# Mutating a minibinder against S-adenosylmethionine decarboxylase proenzyme

The target is S-adenosylmethionine decarboxylase proenzyme from the Parcubacteria group.

Target sequence: MAAKKTRIYGLHLMIDGYDADKEKLADVSLIYKTLLEMPALINMQHVGFPHIIQFKEAEIAGLSGFIFIVESHISIHTYSNKGFISMDAYSCKTFDPDILIKHIKETFGVQTMETNTVVRGKRFPINFRDPADKHFDSETNKRGNR

Starting binder: GLSRDELIEIAAKLGQRIADKLEDYIVTFGVADAEEYEEVDFDDPDEEYTVEFEGEEYIVYKARSPDGKKIFLWMYDEDGNPVVLALTLEKQ

Computed backbone of the complex, before any changes:
């Protein structure tokens, strides 16, 4: 009777960008604005505000920032002196990766990109709903949906 | 008037100029919530700065926390409410 049901949990986009605009990669205000606006581009809602750490030692100089979204998070790491940007967008709702890829490329002047998209949590459980327990459903949880 | 996001953008430009000069510190930028800025005496800033944004000049106020571990930068929205950016300082 209580057959176990599962679904994929979410989608993880990873971007590594090369030969980007070094001044933009070091710009705290630009990284802040980017983290704030990207969730809306993929129909998601940020939670709280970005946190950004500035590193100044020449070999690691750059910015590390993240923002929570209702569905998980978005993060950006830059090595400004190297023209390198690394970005993660992880969400328990599906989204079009090309929207964020284009946005990162245009915002930071990225010349060459490596992108990967990975399905996460292939056996995410949805089976704890008993037919007799009709009051529980996934819509009462702001994280994850079907 | 400026949106809350624009006020933070202006404060972050000043914050980065300050952070760039703090060579012995890792600096974390974040918007301060009400609990964090209870330490701020908004009537007694340490310094005021003029920052240009889109052809206009704006005043950003600065105060260092009593323990020296934070720098608060703030502006006021159209309703007179403070919008506060905190720089958290960690000495390397």
């Amino acid at each position: 009777m209580a057959a176990k049901k599962t679904r994929i949990y979410g989608l993880h986009l990873m971007i590594d960008g090369y030969d980007a605009d070094k001044e933009k990669l070091a710009d705290v205000s630009l990284i802040y604005k980017t983290l704030l606006e990207m969730p809306a581009l993929i129909n998601m809602q940020h939670v709280g505000f970005p946190h950004i750490i500035q590193f100044k030692e020449a070999e690691i100089a750059g910015l590390s920032g993240f923002i929570f979204i209702v569905e998980s998070h978005i993060s950006i790491h830059t090595y400004s002196n190297k023209g390198f940007i690394s970005m993660d967008a992880y969400s328990c709702k599906t989204f079009d990766p090309d929207i964020l890829i284009k946005h990162i490329k245009e915002t930071f002047g990225v010349q060459t990109m490596e992108t990967n998209t990975v399905v996460r949590g292939k056996r995410f459980p949805i089976n704890f709903r008993d037919p007799a327990d009709k009051h529980f459903d996934s819509e009462t949880n702001k994280r994850g949906n079907r | 008037g400026l949106s809350r996001d624009e006020l933070i953008e202006i404060a972050a430009k000043l914050g980065q100029r300050i952070a760039d000069k703090l060579e012995d510190y890792i600096v974390t930028f974040g918007v301060a919530d009400a609990e964090e800025y209870e330490e701020v005496d908004f009537d007694d800033p340490d310094e005021e700065y003029t920052v240009e944004f889109e052809g206009e000049e704006y005043i950003v106020y600065k105060a260092r926390s009593p323990d020296g571990k934070k720098i608060f930068l703030w502006m006021y929205d159209e309703d007179g409410n403070p919008v506060v950016l905190a720089l958290t300082l960690e000495k390397q």

Every structure and binding effect described here comes from computation, not experiment.

## Round 1: K13P

Is K13P predicted to improve on the starting binder? No, it is a step backward.

The backbone of Lys13, in the binder's first helix, hydrogen-bonds to the target's Ser29. Proline touches Ser29 without that bond, and binder Ala19 loses its backbone bond to target Lys56. Lacking an amide hydrogen, proline probably disturbs the helix.

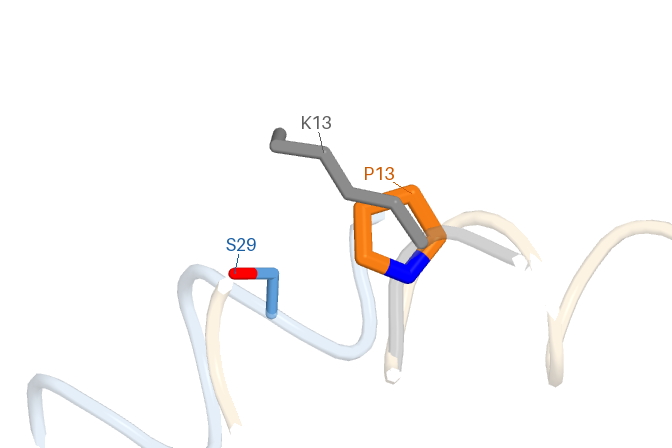
K13P beside Ser29, with the old side chain gray, the new one orange and target residues blue. Throughout, dashed lines are the polar contacts of just the one model drawn; the description keeps to bonds found in a majority of the models.

## Round 2: A12G and F29L

Where does the A12G/F29L variant stand in predicted binding? Far behind the incumbent, which is still the starting design.

Binder Ala12 rests against target Ser29, while Phe29, in the binder's first strand, touches target Val28 and pairs backbones with Ile52. The variant cannot be placed reliably. Glycine may loosen the helix and leucine may underfill the aromatic site, but their effects cannot be separated.

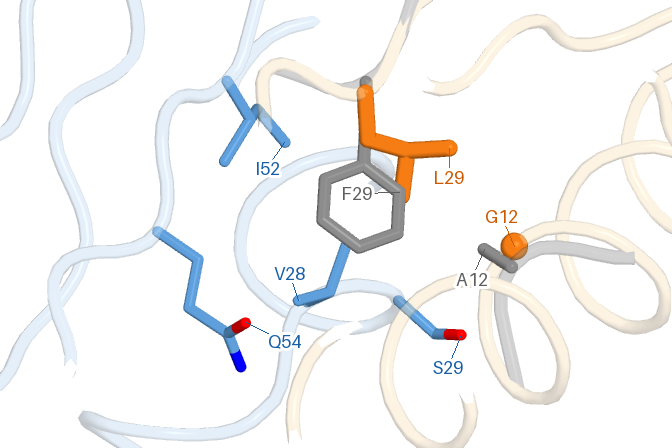
A12G and F29L overlaid on the earlier pose, near target Val28, Ser29 and Ile52.

## Round 3: V27Q

Is V27Q favourable for modelled binding? It is strongly unfavourable.

Binder Val27 pairs its backbone with target Gln54. Glutamine could in principle do the same, yet no dependable complex emerges. Valine's branched, nonpolar side chain may help hold the strand in shape.

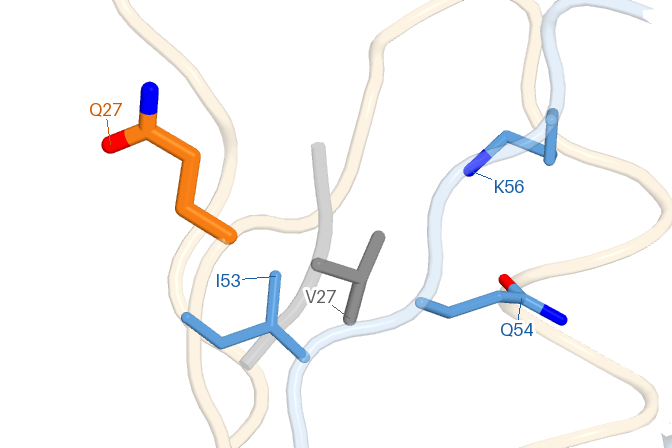
V27Q overlaid on the earlier pose, near target Ile53, Gln54 and Lys56.

## Round 4: E9Q

How would binding shift with E9Q? It is predicted to strengthen, and this variant becomes the incumbent.

In the binder's helix, Gln9 keeps Glu9's backbone bond to target Ser29 and also lies against Tyr32 and Lys33. A neutral amide may settle more easily beside the aromatic ring. Elsewhere, binder Asp20 replaces Tyr25 in bonding through its backbone to target Lys56, and binder Ile26 eases away from target Phe55.

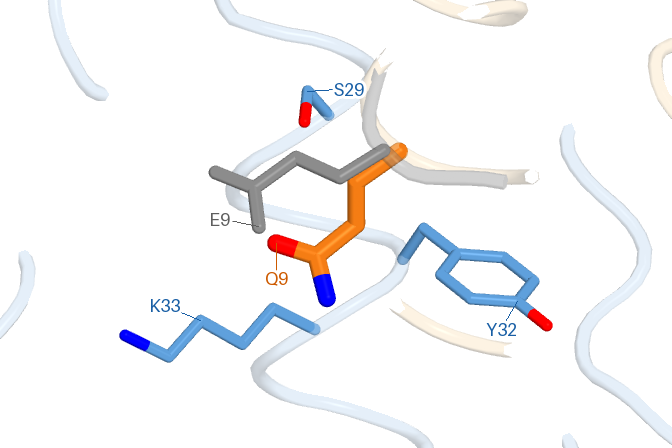
E9Q with target Ser29, Tyr32 and Lys33.

## Round 5: Q16A

Is the Q16A variant expected to bind more tightly than the incumbent? No, predicted binding is much weaker.

From the binder's helix, Gln16 hydrogen-bonds to the backbone of target Ala26 and Val28 and nestles against Val28. Alanine is short and has no polar group to make those bonds, which may explain why the variant finds no convincing placement.

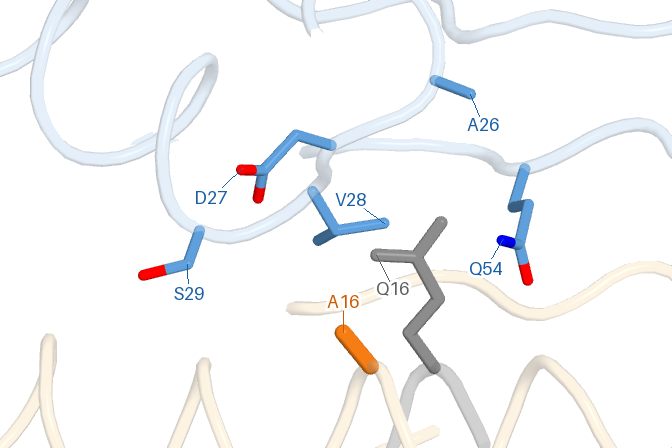
Q16A with target Ala26, Val28 and Ser29.

## Round 6: I8L and Q16Y

Do I8L and Q16Y together raise or reduce predicted affinity? They reduce it sharply.

Binder Ile8 normally leans on target Tyr32, and Gln16 reaches the target's backbone. With both replaced, the binding mode is uncertain. Tyrosine probably cannot reproduce the amide's bonding geometry, though the pair leaves leucine's own effect unknown.

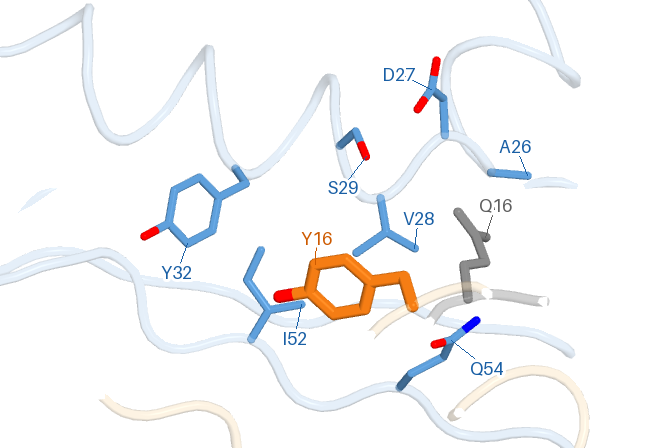
Q16Y with target Ala26, Val28 and Gln54.

## Round 7: K21L

Does K21L improve predicted binding? No, it is on par, so the incumbent stays.

Lys21, at the end of the binder's helix, only grazes target Lys56, and leucine makes no lasting contact. There seems to be little at stake here.

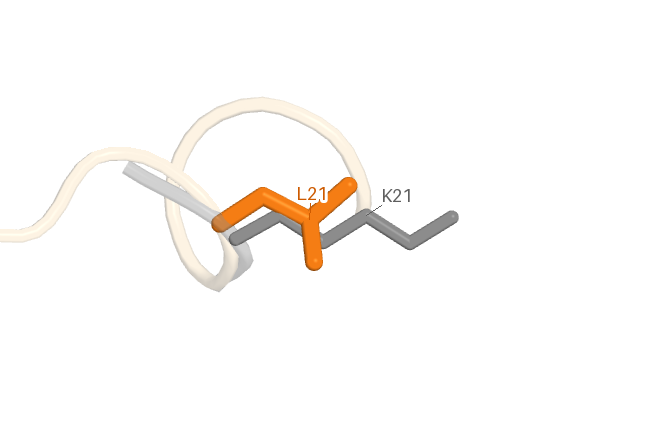
K21L, with no target residue near enough to draw.

## Round 8: D5F

Where does D5F rank in modelled binding? Behind the incumbent.

Asp5, early in the binder's helix, touches target Leu36. Phenylalanine also reaches His46 and Phe49. Meanwhile, binder Thr28 gains contact with target His51, but binder Phe29 loses its packing against target Ile52. The ring may win its new neighbours by shifting the rest of the interface.

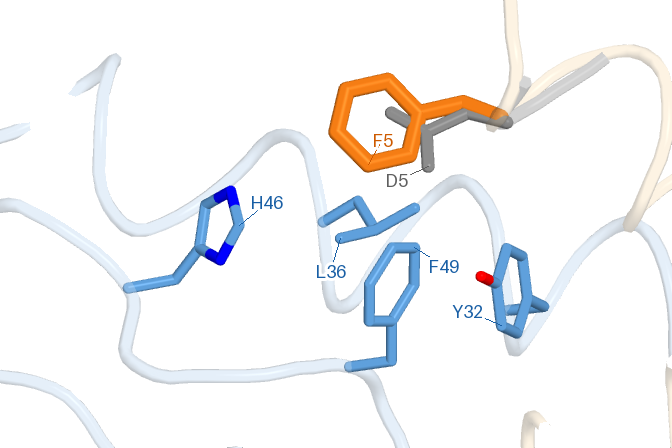
D5F with target Leu36, His46 and Phe49.

## Round 9: Q9H

Does the prediction favour Q9H? No, it is markedly unfavourable.

Histidine still touches target Ser29, but gives up the backbone bond to it and binder Gln9's contacts with target Tyr32 and Lys33. A stiff ring seems unable to follow the target helix as the flexible amide does.

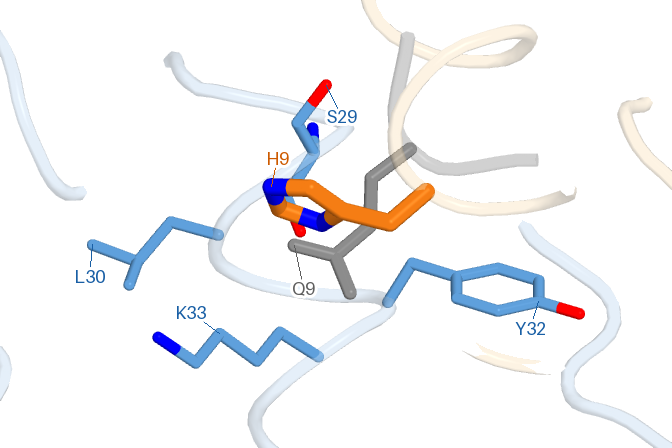
Q9H with target Ser29, Tyr32 and Lys33.

## Round 10: D5W

What would D5W do to binding? It is predicted to weaken it greatly.

Tryptophan keeps Asp5's contact with target Leu36 and adds Tyr32. Binder Thr28 again meets target His51, but binder Ala12 parts from target Ser29. As with phenylalanine, local bulk appears to cost packing elsewhere.

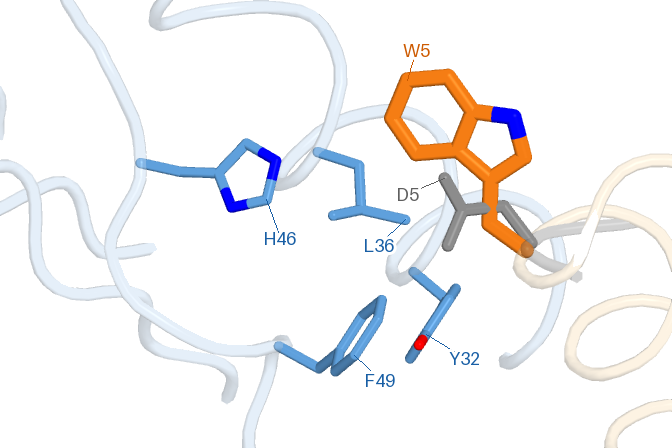
D5W with target Tyr32 and Leu36.

## Round 11: D20Y and Q92E

Does the D20Y/Q92E variant hold the target more tightly in the model? No, it is far weaker.

Binder Asp20 hydrogen-bonds to target Gln54 and, through its backbone, to Lys56. The binder's terminal Gln92 has no persistent contact. The variant has no trustworthy pose. Replacing a small bonding group with tyrosine is the likelier cause, but neither mutation is tested alone.

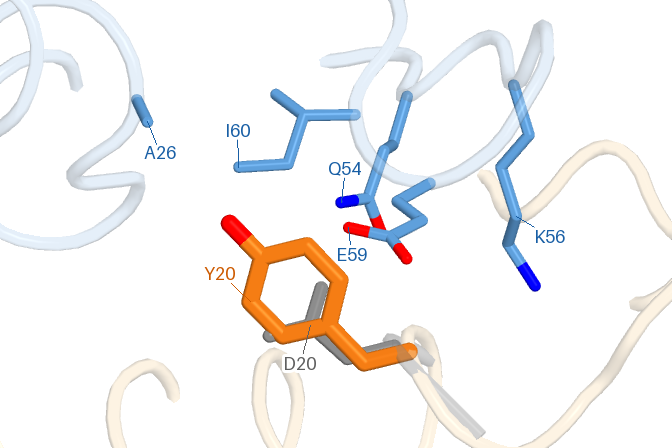
D20Y with target Gln54 and Lys56.

## Round 12: V27A

How should V27A be classed by computed affinity? As strongly affinity-reducing.

The binder's backbone pairing with target Gln54 can no longer be modelled with confidence. Alanine is smaller than valine and glutamine is longer, but neither branches next to the backbone. That supports the inference that valine's strand-favouring shape matters.

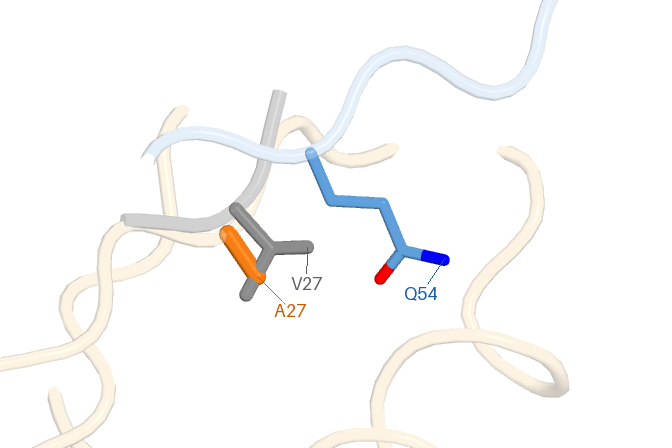
V27A with target Gln54.

## Round 13: I26N

Is I26N a predicted improvement? Yes, and it becomes the incumbent.

Ile26, in the binder's first strand, only brushes target Ile53, Gln54 and Phe55. Asparagine sits against Phe55 and hydrogen-bonds to Glu57 and the backbone of Lys56, suggesting that this loop edge suits a small polar group. Binder Tyr25 takes back the backbone bond to Lys56 from Asp20, while binder Gln92 now touches Lys56 and bonds to Glu57's backbone.

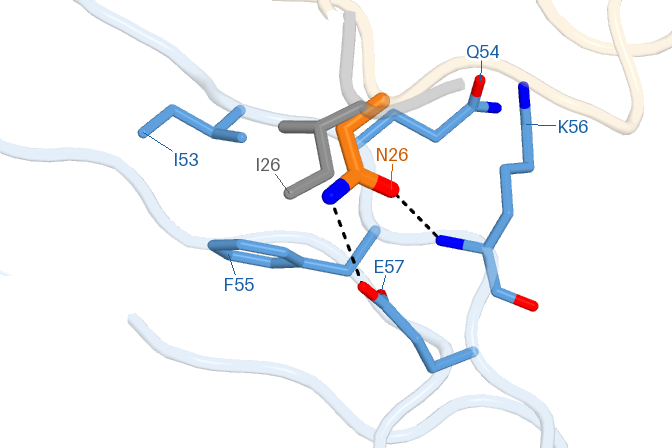
I26N with target Phe55, Lys56 and Glu57.

## Round 14: F29K

Where does F29K leave predicted binding? Far behind the incumbent.

Binder Phe29 lies against target Val28 and Ile52 and pairs backbones with Ile52. With lysine, no reliable complex forms in the model. Its narrow, charged side chain probably cannot replace a broad ring on this nonpolar patch.

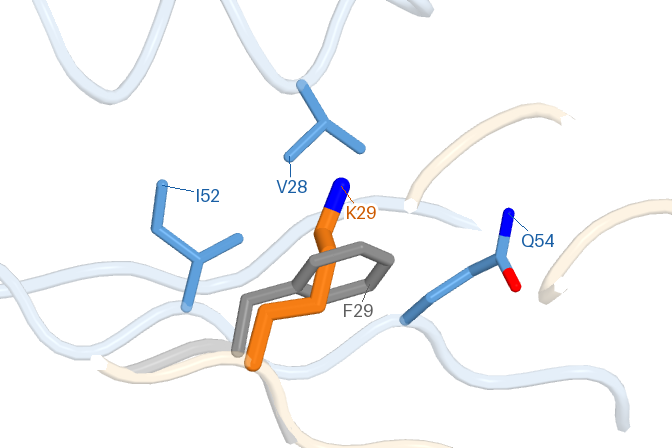
F29K overlaid on the earlier pose, near target Val28 and Ile52.

## Round 15: Q16F

Is Q16F expected to help or harm binding? It is heavily unfavourable.

Phenylalanine cannot make binder Gln16's side-chain bonds to the backbone of target Ala26 and Val28, and the pose is again unresolved. Small and large replacements fare alike, pointing to the amide itself as the requirement.

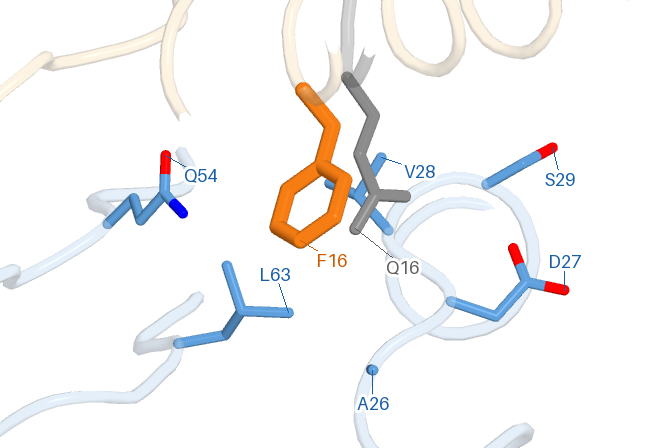
Q16F with target Ala26, Val28 and Gln54.

## Round 16: D20S and Y25Q

How would binding shift with D20S and Y25Q? It is predicted to weaken substantially.

Binder Ser20 makes a backbone bond to target Lys56 but lacks Asp20's bond to Gln54. Binder Gln25 loses Tyr25's backbone bond to Lys56 and stays clear of the target. Binder Asn26 and Gln92 also lose their bonds to target Glu57. The polar network seems to loosen, through either mutation or both.

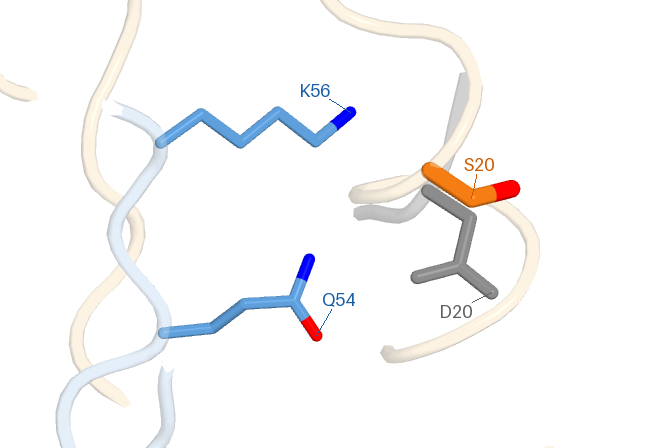
D20S with target Gln54 and Lys56.

## Round 17: R4F and G30T

Is the R4F/G30T variant predicted to bind more tightly? Yes, and it replaces the incumbent.

In the binder's helix, Arg4 hardly reaches target Phe49, whereas Phe4 settles against it. In the strand, Gly30 only skims target Pro50 and His51, whereas Thr30 rests on His51. Binder Asp5 now touches and hydrogen-bonds to target Tyr32, and binder Thr28 meets His51. Aromatic packing and threonine's preference for strands are both plausible contributors, but the credit cannot be divided.

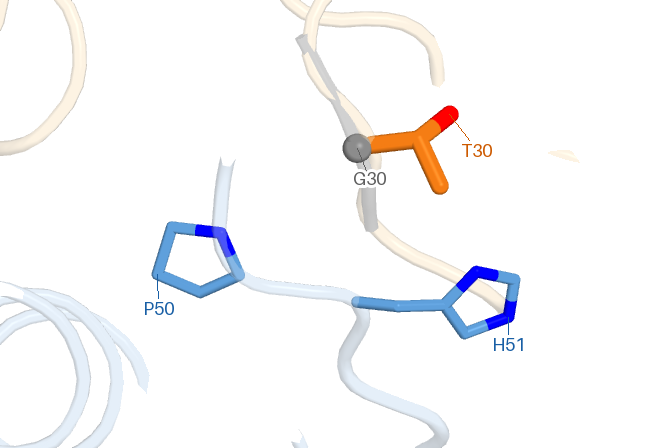
G30T with target Pro50 and His51.

## What this target wants

The best design carries R4F, E9Q, I26N and G30T. It has a confidently modelled interface and is predicted to bind far better than the start.

Final binder: GLSFDELIQIAAKLGQRIADKLEDYNVTFTVADAEEYEEVDFDDPDEEYTVEFEGEEYIVYKARSPDGKKIFLWMYDEDGNPVVLALTLEKQ

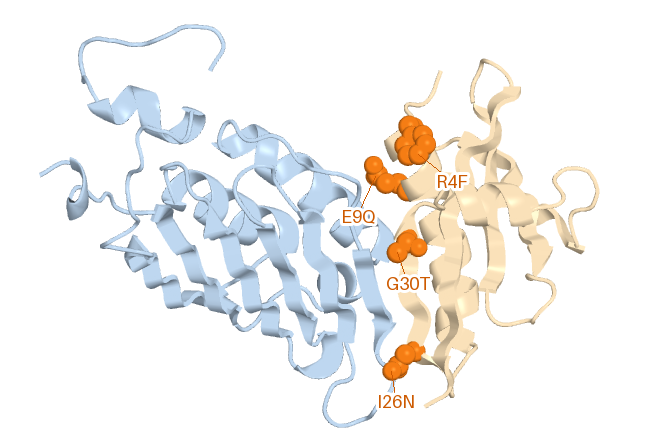
The final complex, with the target pale blue, the binder pale orange and the changed side chains as orange spheres.

The predictions favour a binder that presents a helix and a strand together. On the helix, they favour glutamine at 16 for the backbone of target Ala26 and Val28, and glutamine at 9 for Tyr32 and Lys33. The best design also keeps small, polar Asp5 by target Tyr32 and Asp20 by Gln54.

On the strand, they favour branched Val27 and aromatic Phe29, whose backbones pair with target Gln54 and Ile52, and polar Asn26 beside Phe55 and Lys56. Binder Phe4 and Thr30, supported only as a pair, cover target Phe49 and His51.

The predictions argue against proline at binder position 13, large rings at 5, histidine at 9, charge at 29, and giving up Gln16 or Val27. Extra contacts at one position are a poor bargain when they unsettle the others.